# Designing a minibinder for cytochrome b-c1 complex subunit 7

How can a small helical protein cover a surface where oily and aromatic side chains lie among acidic and polar ones? That is the problem posed by this site on the probable cytochrome b-c1 complex subunit 7 of Dictyostelium discoideum.

Target sequence: MSILKLLPQSFVSSLQKSSWVEYRKMGLYFADLYNNTEANQEVYRRLPFDVLVQRDRRLRVAIDLSLKKQLLPESEWSDNQKDFEFTEMIEKYTEQVERENDLRRSFRE

Starting binder, 83 residues in three helices and their loops: SPYNLDDPDGLFAAIRSLAFKAMVEMRQAGSDEEKERIYAAYKKLGEEALASVLASGEDSPDVRRLIKEIRRFIRFLDYARNN

This is the structural model for those sequences.
């Protein structure tokens, strides 16, 4: 049974009208779209080294593609499952860092 | 849309794609007022979607992930608006 039926038609319509231009075509994962913030900097410090190296590679490829105004061939677009897994990992670290920062601030007052 | 919305993985990817589209539109806005209108429109879509799914009372792995993906969409709008 499709879970699509649980969604309002306006939301479904917006999904159906999504453009063909998306971050996956540049080799990025969703969580790569976040700008650097104090919390994000600490998150990156905690990442396993191999994860950080692969993220740096993805960003360099995307910058090069952007400068050349090119996209990756479809076989090289970011994998949906790997995108989800990386984004989940980043969000879990982000939540942890934010809780620690909130606790630290409460002790200062 | 290149996503099969009847497939949960396709639906989830489409939600992330919509978040990216919203960010691009906000960044291309010609004024702060237009950016706020774009944000408000997408925020309403996300909040209505979340409310609809929660109101269904459905509880399955796919529904729990759908809720997570919609909450991520809403959080990303707030991030994109402020950054």
């Amino acid at each position: 049974m499709s879970i699509l039926k649980l969604l309002p038609q306006s939301f479904v319509s917006s999904l159906q009208k999504s453009s063909w231009v998306e971050y996956r075509k540049m080799g990025l994962y969703f969580a790569d779209l976040y700008n650097n913030t104090e919390a994000n900097q600490e998150v990156y410090r905690r990442l396993p080294f191999d994860v950080l190296v692969q993220r740096d590679r993805r960003l360099r490829v995307a910058i090069d593609l952007s400068l050349k105004k090119q996209l990756l061939p479809e076989s090289e677009w970011s994998d949906n499952q790997k995108d989800f897994e990386f984004t989940e990992m980043i969000e879990k670290y982000t939540e942890q860092v934010e809780r620690e920062n909130d606790l630290r601030r409460s002790f200062r007052e | 849309s290149p996503y099969n919305l009847d497939d949960p993985d396709g639906l989830f990817a489409a939600i992330r794609s919509l978040a990216f589209k919203a960010m691009v539109e906000m960044r291309q806005a010609g004024s702060d007022e237009e950016k706020e209108r774009i944000y408000a429109a997408y925020k309403k879509l996300g909040e209505e979607a979340l409310a609809s799914v929660l109101a269904s009372g459905e509880d399955s792995p796919d529904v729990r992930r759908l809720i997570k993906e919609i909450r991520r969409f809403i959080r990303f709008l707030d991030y994109a608006r402020n950054n």

Structures and outcomes alike are computed, not measured, with each effect drawn from comparing modelled interfaces. Every trial alters the running best, initially the starting binder, and is judged against it.

## Trial 1

Q: What does D9E+R16Y do in helix 1?

A: The binder is predicted to bind more tightly, and both substitutions stay. Binder Glu9 reaches target Phe84, where aspartate had no steady partner. Binder Tyr16 gives up arginine's salt bridge to target Asp83 but lies against target Tyr23, Phe30, Asp83 and Phe84. A ring plausibly suits this aromatic patch, though either substitution could be responsible.

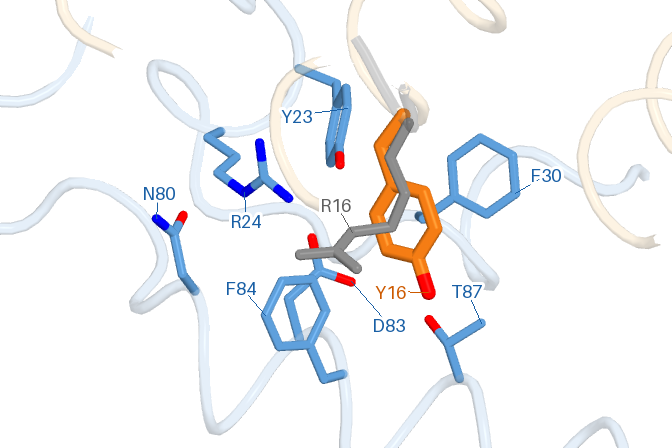
R16Y near target Tyr23, Phe30, Asp83 and Phe84, with the old side chain gray, the new one orange and target residues blue. These views use one predicted model apiece and draw its polar contacts as dashes; a bond that most other predictions lack is treated as absent in the text.

## Trial 2

Q: How does F20S+L45N, in helices 1 and 2, fare?

A: Predicted affinity is slightly higher, making this the running best. Binder Ser20 keeps target Tyr23 but loses Glu22 and Leu33. Where leucine only packed, binder Asn45 hydrogen-bonds to target Ser10, Ser14 and the Phe11 backbone, perhaps offsetting the lost ring.

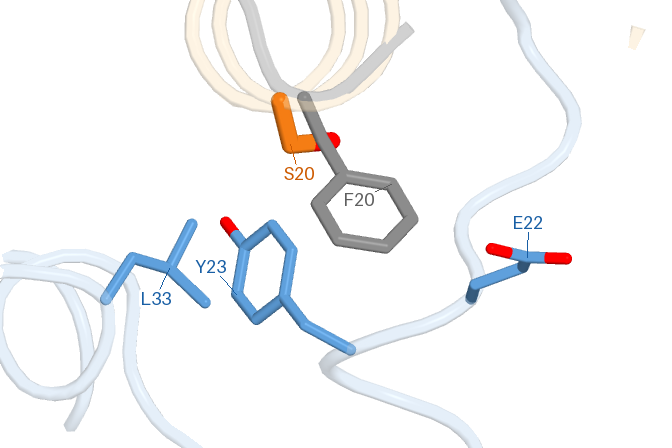
F20S beside target Glu22, Tyr23 and Leu33.

## Trial 3

Q: What follows from S20F+I70L?

A: Predicted affinity is about the same, so neither is kept. Binder Phe20 spreads over target Val21, Glu22, Tyr23 and Leu33, and binder Leu70, in helix 3, reaches target Phe11. Several helix 1 contacts with target Phe84 disappear, which may cancel those gains.

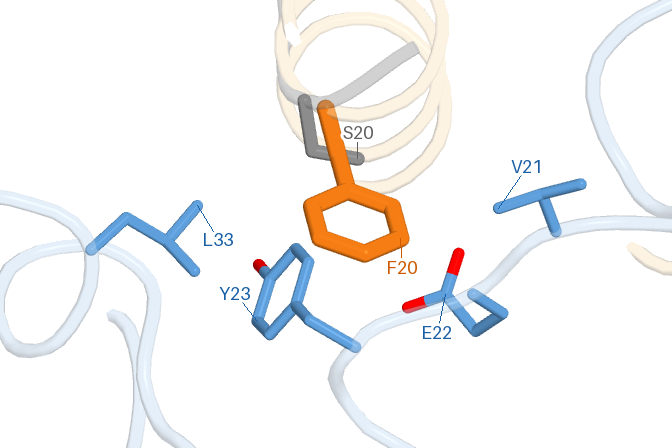
S20F with target Val21, Glu22, Tyr23 and Leu33.

## Trial 4

Q: What about A19L+S56V, in helices 1 and 2?

A: This design is predicted to bind far more weakly and is dropped. Binder Ala19 rests on target Phe30, whereas leucine meets target Phe84, which binder Phe12 and Ala13 lose. Binder Val56 presses on target Leu6, which serine only grazes. One or both positions may lack room for more bulk.

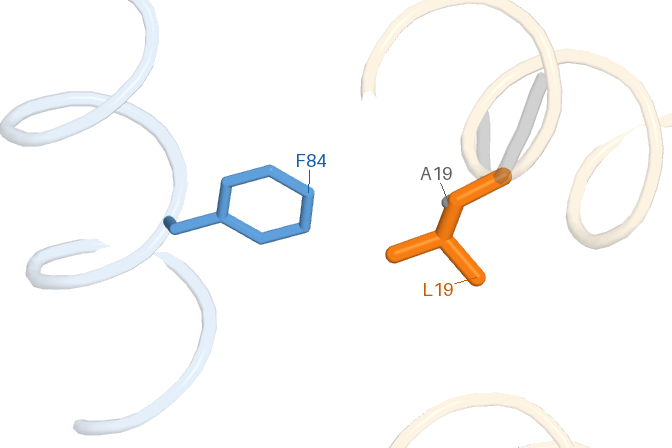
A19L near target Phe84, with the old binder overlaid on the new pose.

## Trial 5

Q: How does the binder respond to S56F+F76Y?

A: Predicted affinity is far lower, and the pair is discarded. Binder Phe76, in helix 3, ordinarily sits against target Phe30, Leu33 and Tyr34, where a hydroxyl might be costly to bury, and binder position 56 again grows. The variant cannot be placed reliably, however, so its contacts offer no explanation.

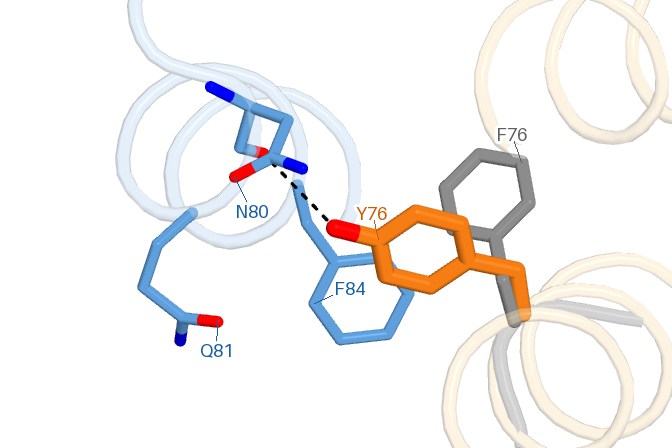
F76Y with target Asn80, Gln81 and Phe84, the old binder superimposed on the new pose.

## Trial 6

Q: What is the effect of D6H+D62W?

A: The variant is predicted to bind more weakly and is set aside. Binder His6, in the opening loop, picks up target Met1. In helix 3, binder Trp62 makes less contact with target Ile3 than aspartate does, and binder Leu11 and Phe12 lose it too. Uncovering that hydrophobic side chain may be the cost.

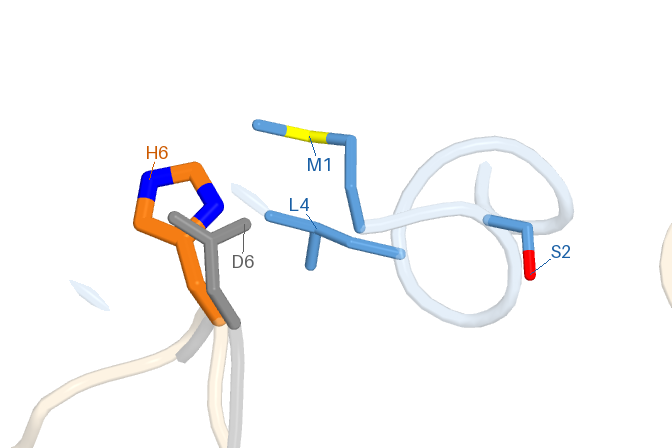
D6H near target Met1, Ser2 and Leu4.

## Trial 7

Q: Where does N45L+R65H lead?

A: Predicted affinity hardly moves, and the running best stands. Binder Leu45 trades asparagine's hydrogen bonds for packing against target Ser10 and Phe11. In helix 3, binder His65 loses arginine's contact with target Phe84. Neither lost interaction seems essential, unless opposing effects cancel.

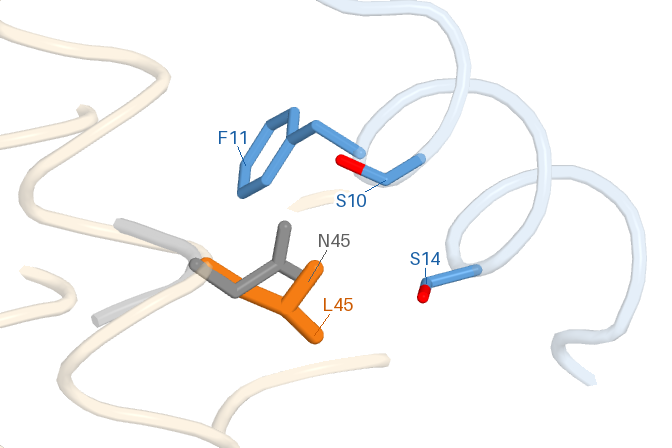
N45L beside target Ser10, Phe11 and Ser14.

## Trial 8

Q: What happens with R65G+R72Q in helix 3?

A: The binder is predicted to bind far more weakly, so both are rejected. Binder Gln72 loses arginine's salt bridges to target Glu88 and Glu91, binder Gly65 leaves target Phe84, and the pose shifts. Lost charge pairing is a likely cause, although glycine may also loosen the helix.

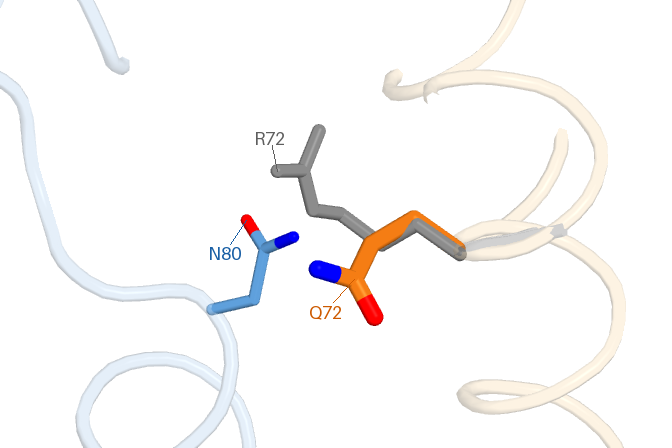
R72Q near target Asn80, with the old binder overlaid on the new pose.

## Trial 9

Q: How does N45L+Y79S compare?

A: It is predicted to bind slightly more tightly and becomes the running best. Binder Leu45 again lies against target Ser10 and Phe11. Late in helix 3, binder Ser79 gives up tyrosine's packing with target Tyr34 but hydrogen-bonds to target Asn35, as binder Asn83 now does. A small polar residue may let this end approach the amide more closely.

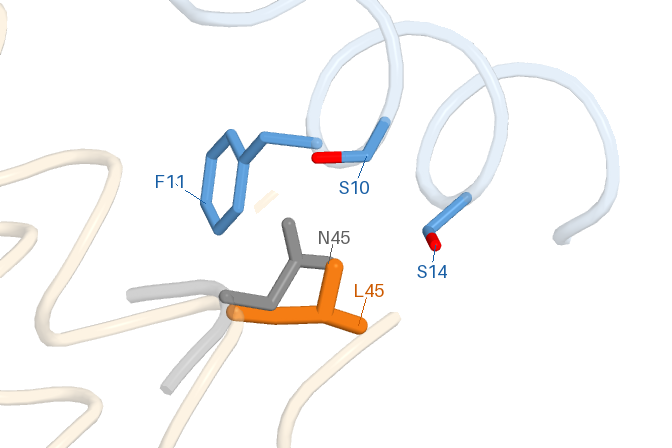
N45L with target Ser10, Phe11 and Ser14.

## Trial 10

Q: What does L5V+D6Y do in the opening loop?

A: Predicted affinity is essentially unchanged, and neither is adopted. Binder Val5 keeps target Leu4 but loses Leu15 and Gln16. Binder Tyr6 adds packing with target Met1 and Leu4, plus a backbone hydrogen bond to the former. The loop appears to exchange one foothold for another.

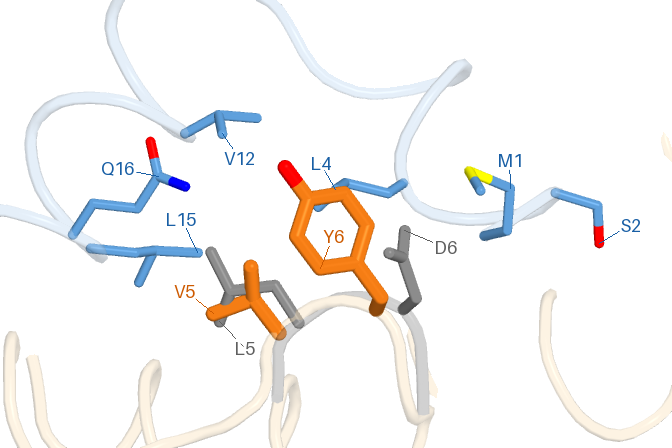
L5V+D6Y among target Met1, Leu4, Leu15 and Gln16.

## Trial 11

Q: What comes of S20F+S79W?

A: Predicted affinity is lower, so both serines stay. Binder Phe20 regains its broad contact around target Tyr23, while binder Trp79 leans on target Tyr34 and forfeits the hydrogen bonds to target Asn35. Since S20F is part of a neutral pair in trial 3, suspicion falls more on the tryptophan.

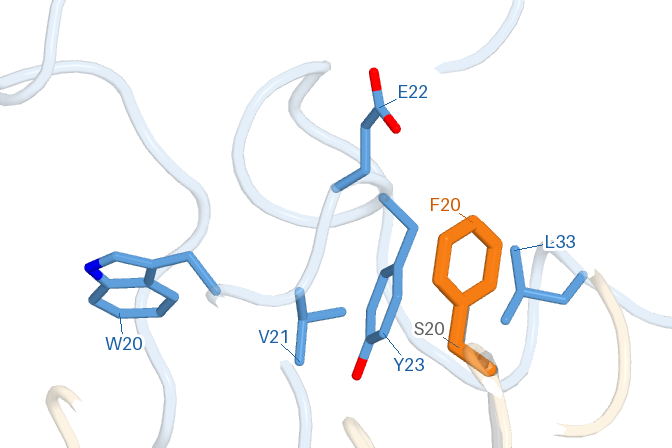
S20F beside target Val21, Glu22, Tyr23 and Leu33.

## Trial 12

Q: And S17G+S79Y?

A: This pair is predicted to bind slightly more weakly and is not kept. Binder position 17 only skims the target with either residue, though glycine may destabilize helix 1. Binder Tyr79 packs against target Tyr34 and Asn35 and bonds to the latter's backbone, replacing serine's bonds. Several contacts with target Leu15 also vanish, leaving the cause uncertain.

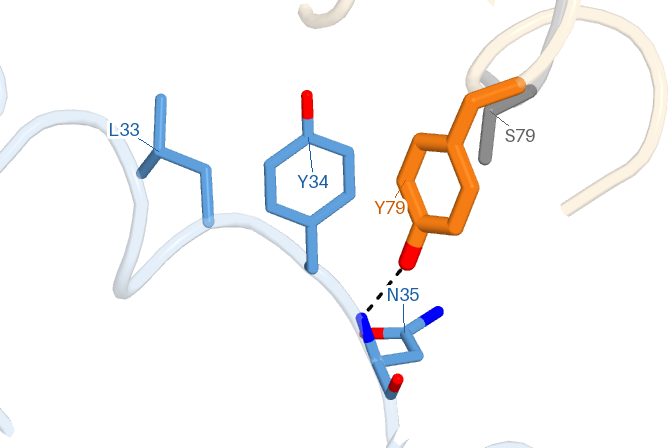
S79Y near target Leu33, Tyr34 and Asn35.

## Trial 13

Q: What results from S1M+A49L?

A: Predicted affinity is lower, and the running best holds. At the chain's tip, binder Met1 touches target Leu15 and Gln16 without serine's hydrogen bonds. In helix 2, binder Leu49 adds target Leu7 and Pro8 to its Phe11 contact, but binder Ile15 loses target Phe11 and Leu15. The added bulk may displace existing packing.

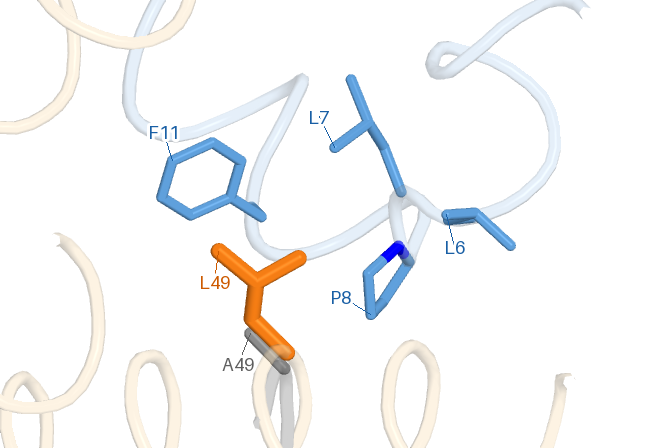
A49L with target Leu6, Leu7, Pro8 and Phe11.

## Trial 14

Q: How does A13F+I70F, in helices 1 and 3, turn out?

A: The design is predicted to bind more weakly and is dropped. Binder Phe13 keeps target Phe84 and adds Asn80, but loses alanine's backbone hydrogen bond to target Arg24. Binder Phe70 gains packing with target Leu7 and Phe11. Binder Ala14 and Ile15 leave target Leu15, suggesting that extra bulk unseats helix 1.

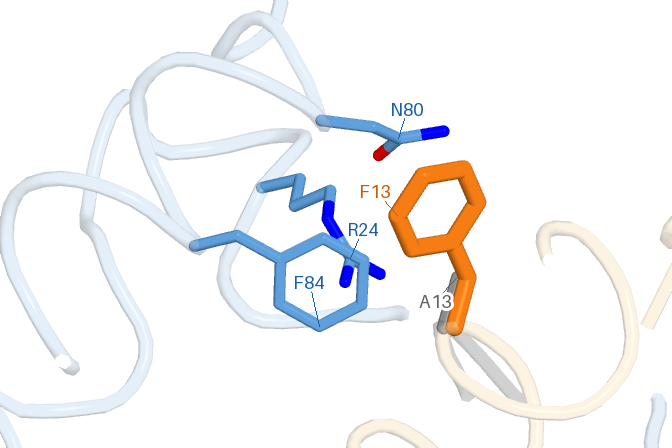
A13F among target Arg24, Asn80 and Phe84.

## Trial 15

Q: What does E9L+R75Y bring?

A: Lower predicted affinity, so neither carries forward. Binder Leu9 contacts target Phe84 as glutamate does. In helix 3, binder Tyr75 finds no lasting partner, whereas arginine forms a salt bridge with target Glu91. That missing charge pair is a plausible explanation.

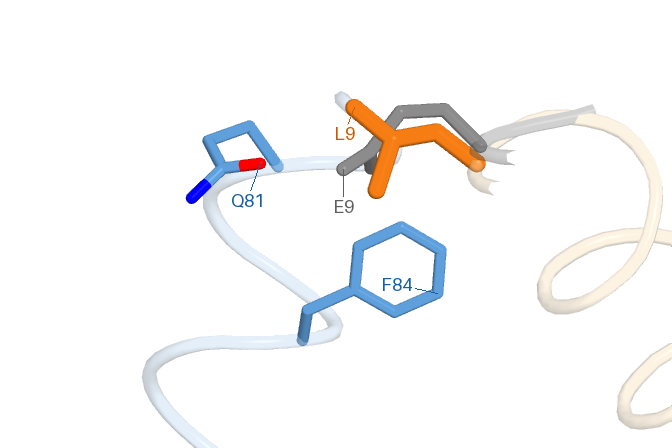
E9L near target Gln81 and Phe84.

## Trial 16

Q: What happens with K21F+R72Q?

A: Predicted affinity is far lower, and the pair is rejected. In helix 1, binder Phe21 meets target Ser18, where lysine makes little contact. Binder Gln72 merely brushes target Glu88 and Glu91, losing both salt bridges. The echo of trial 8 points to binder Arg72, although R72Q is never tested alone.

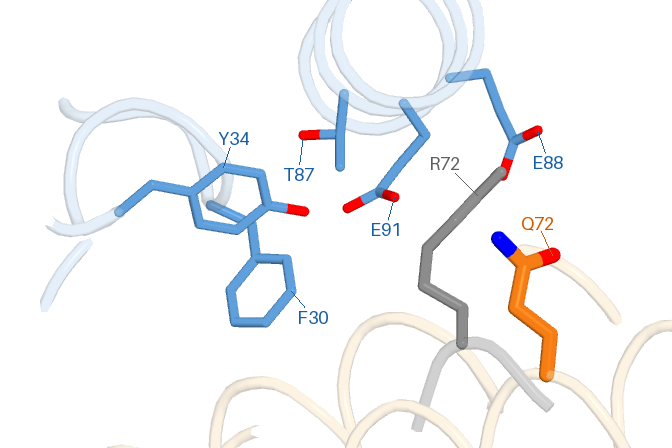
R72Q with target Phe30, Thr87, Glu88 and Glu91.

## What this target wants

The best design overall comes from trial 9 and is predicted to bind far more tightly than the start, with a confidently modelled interface. It carries D9E+R16Y+F20S+Y79S, binder position 45 having returned to leucine.

Final sequence: SPYNLDDPEGLFAAIYSLASKAMVEMRQAGSDEEKERIYAAYKKLGEEALASVLASGEDSPDVRRLIKEIRRFIRFLDSARNN

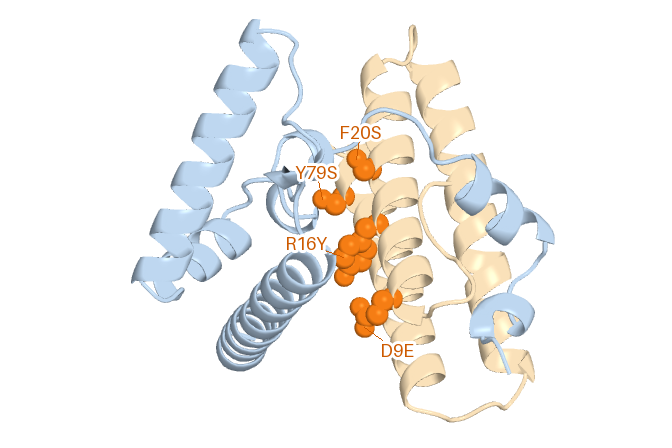
The final complex, with the target pale blue, the binder pale orange and side chains that differ from the start as orange spheres.

Because the substitutions come in pairs, preferences at single positions are inferences. The predictions favor a hydrophobic face, with binder Leu11, Phe12, Ile15, Leu18 and Leu66 covering target Ile3, Leu7, Phe11 and Leu15. Around target Phe30 and Phe84, they favor binder Tyr16 together with Glu9, alongside the original Phe76. Opposite target Glu88 and Glu91 they favor positive charge, from binder Arg72 above all and probably Arg75.

Small polar serine appears to suit binder position 79, beside target Asn35, and suffices at binder position 20. Binder position 45 accepts leucine or asparagine.

The predictions argue against neutralizing those two arginines, putting glycine into the helices, or enlarging binder Ala13, Ala19, Ala49, Ser56 and Asp62. On this target, a larger side chain often gains a local contact while established ones are lost elsewhere.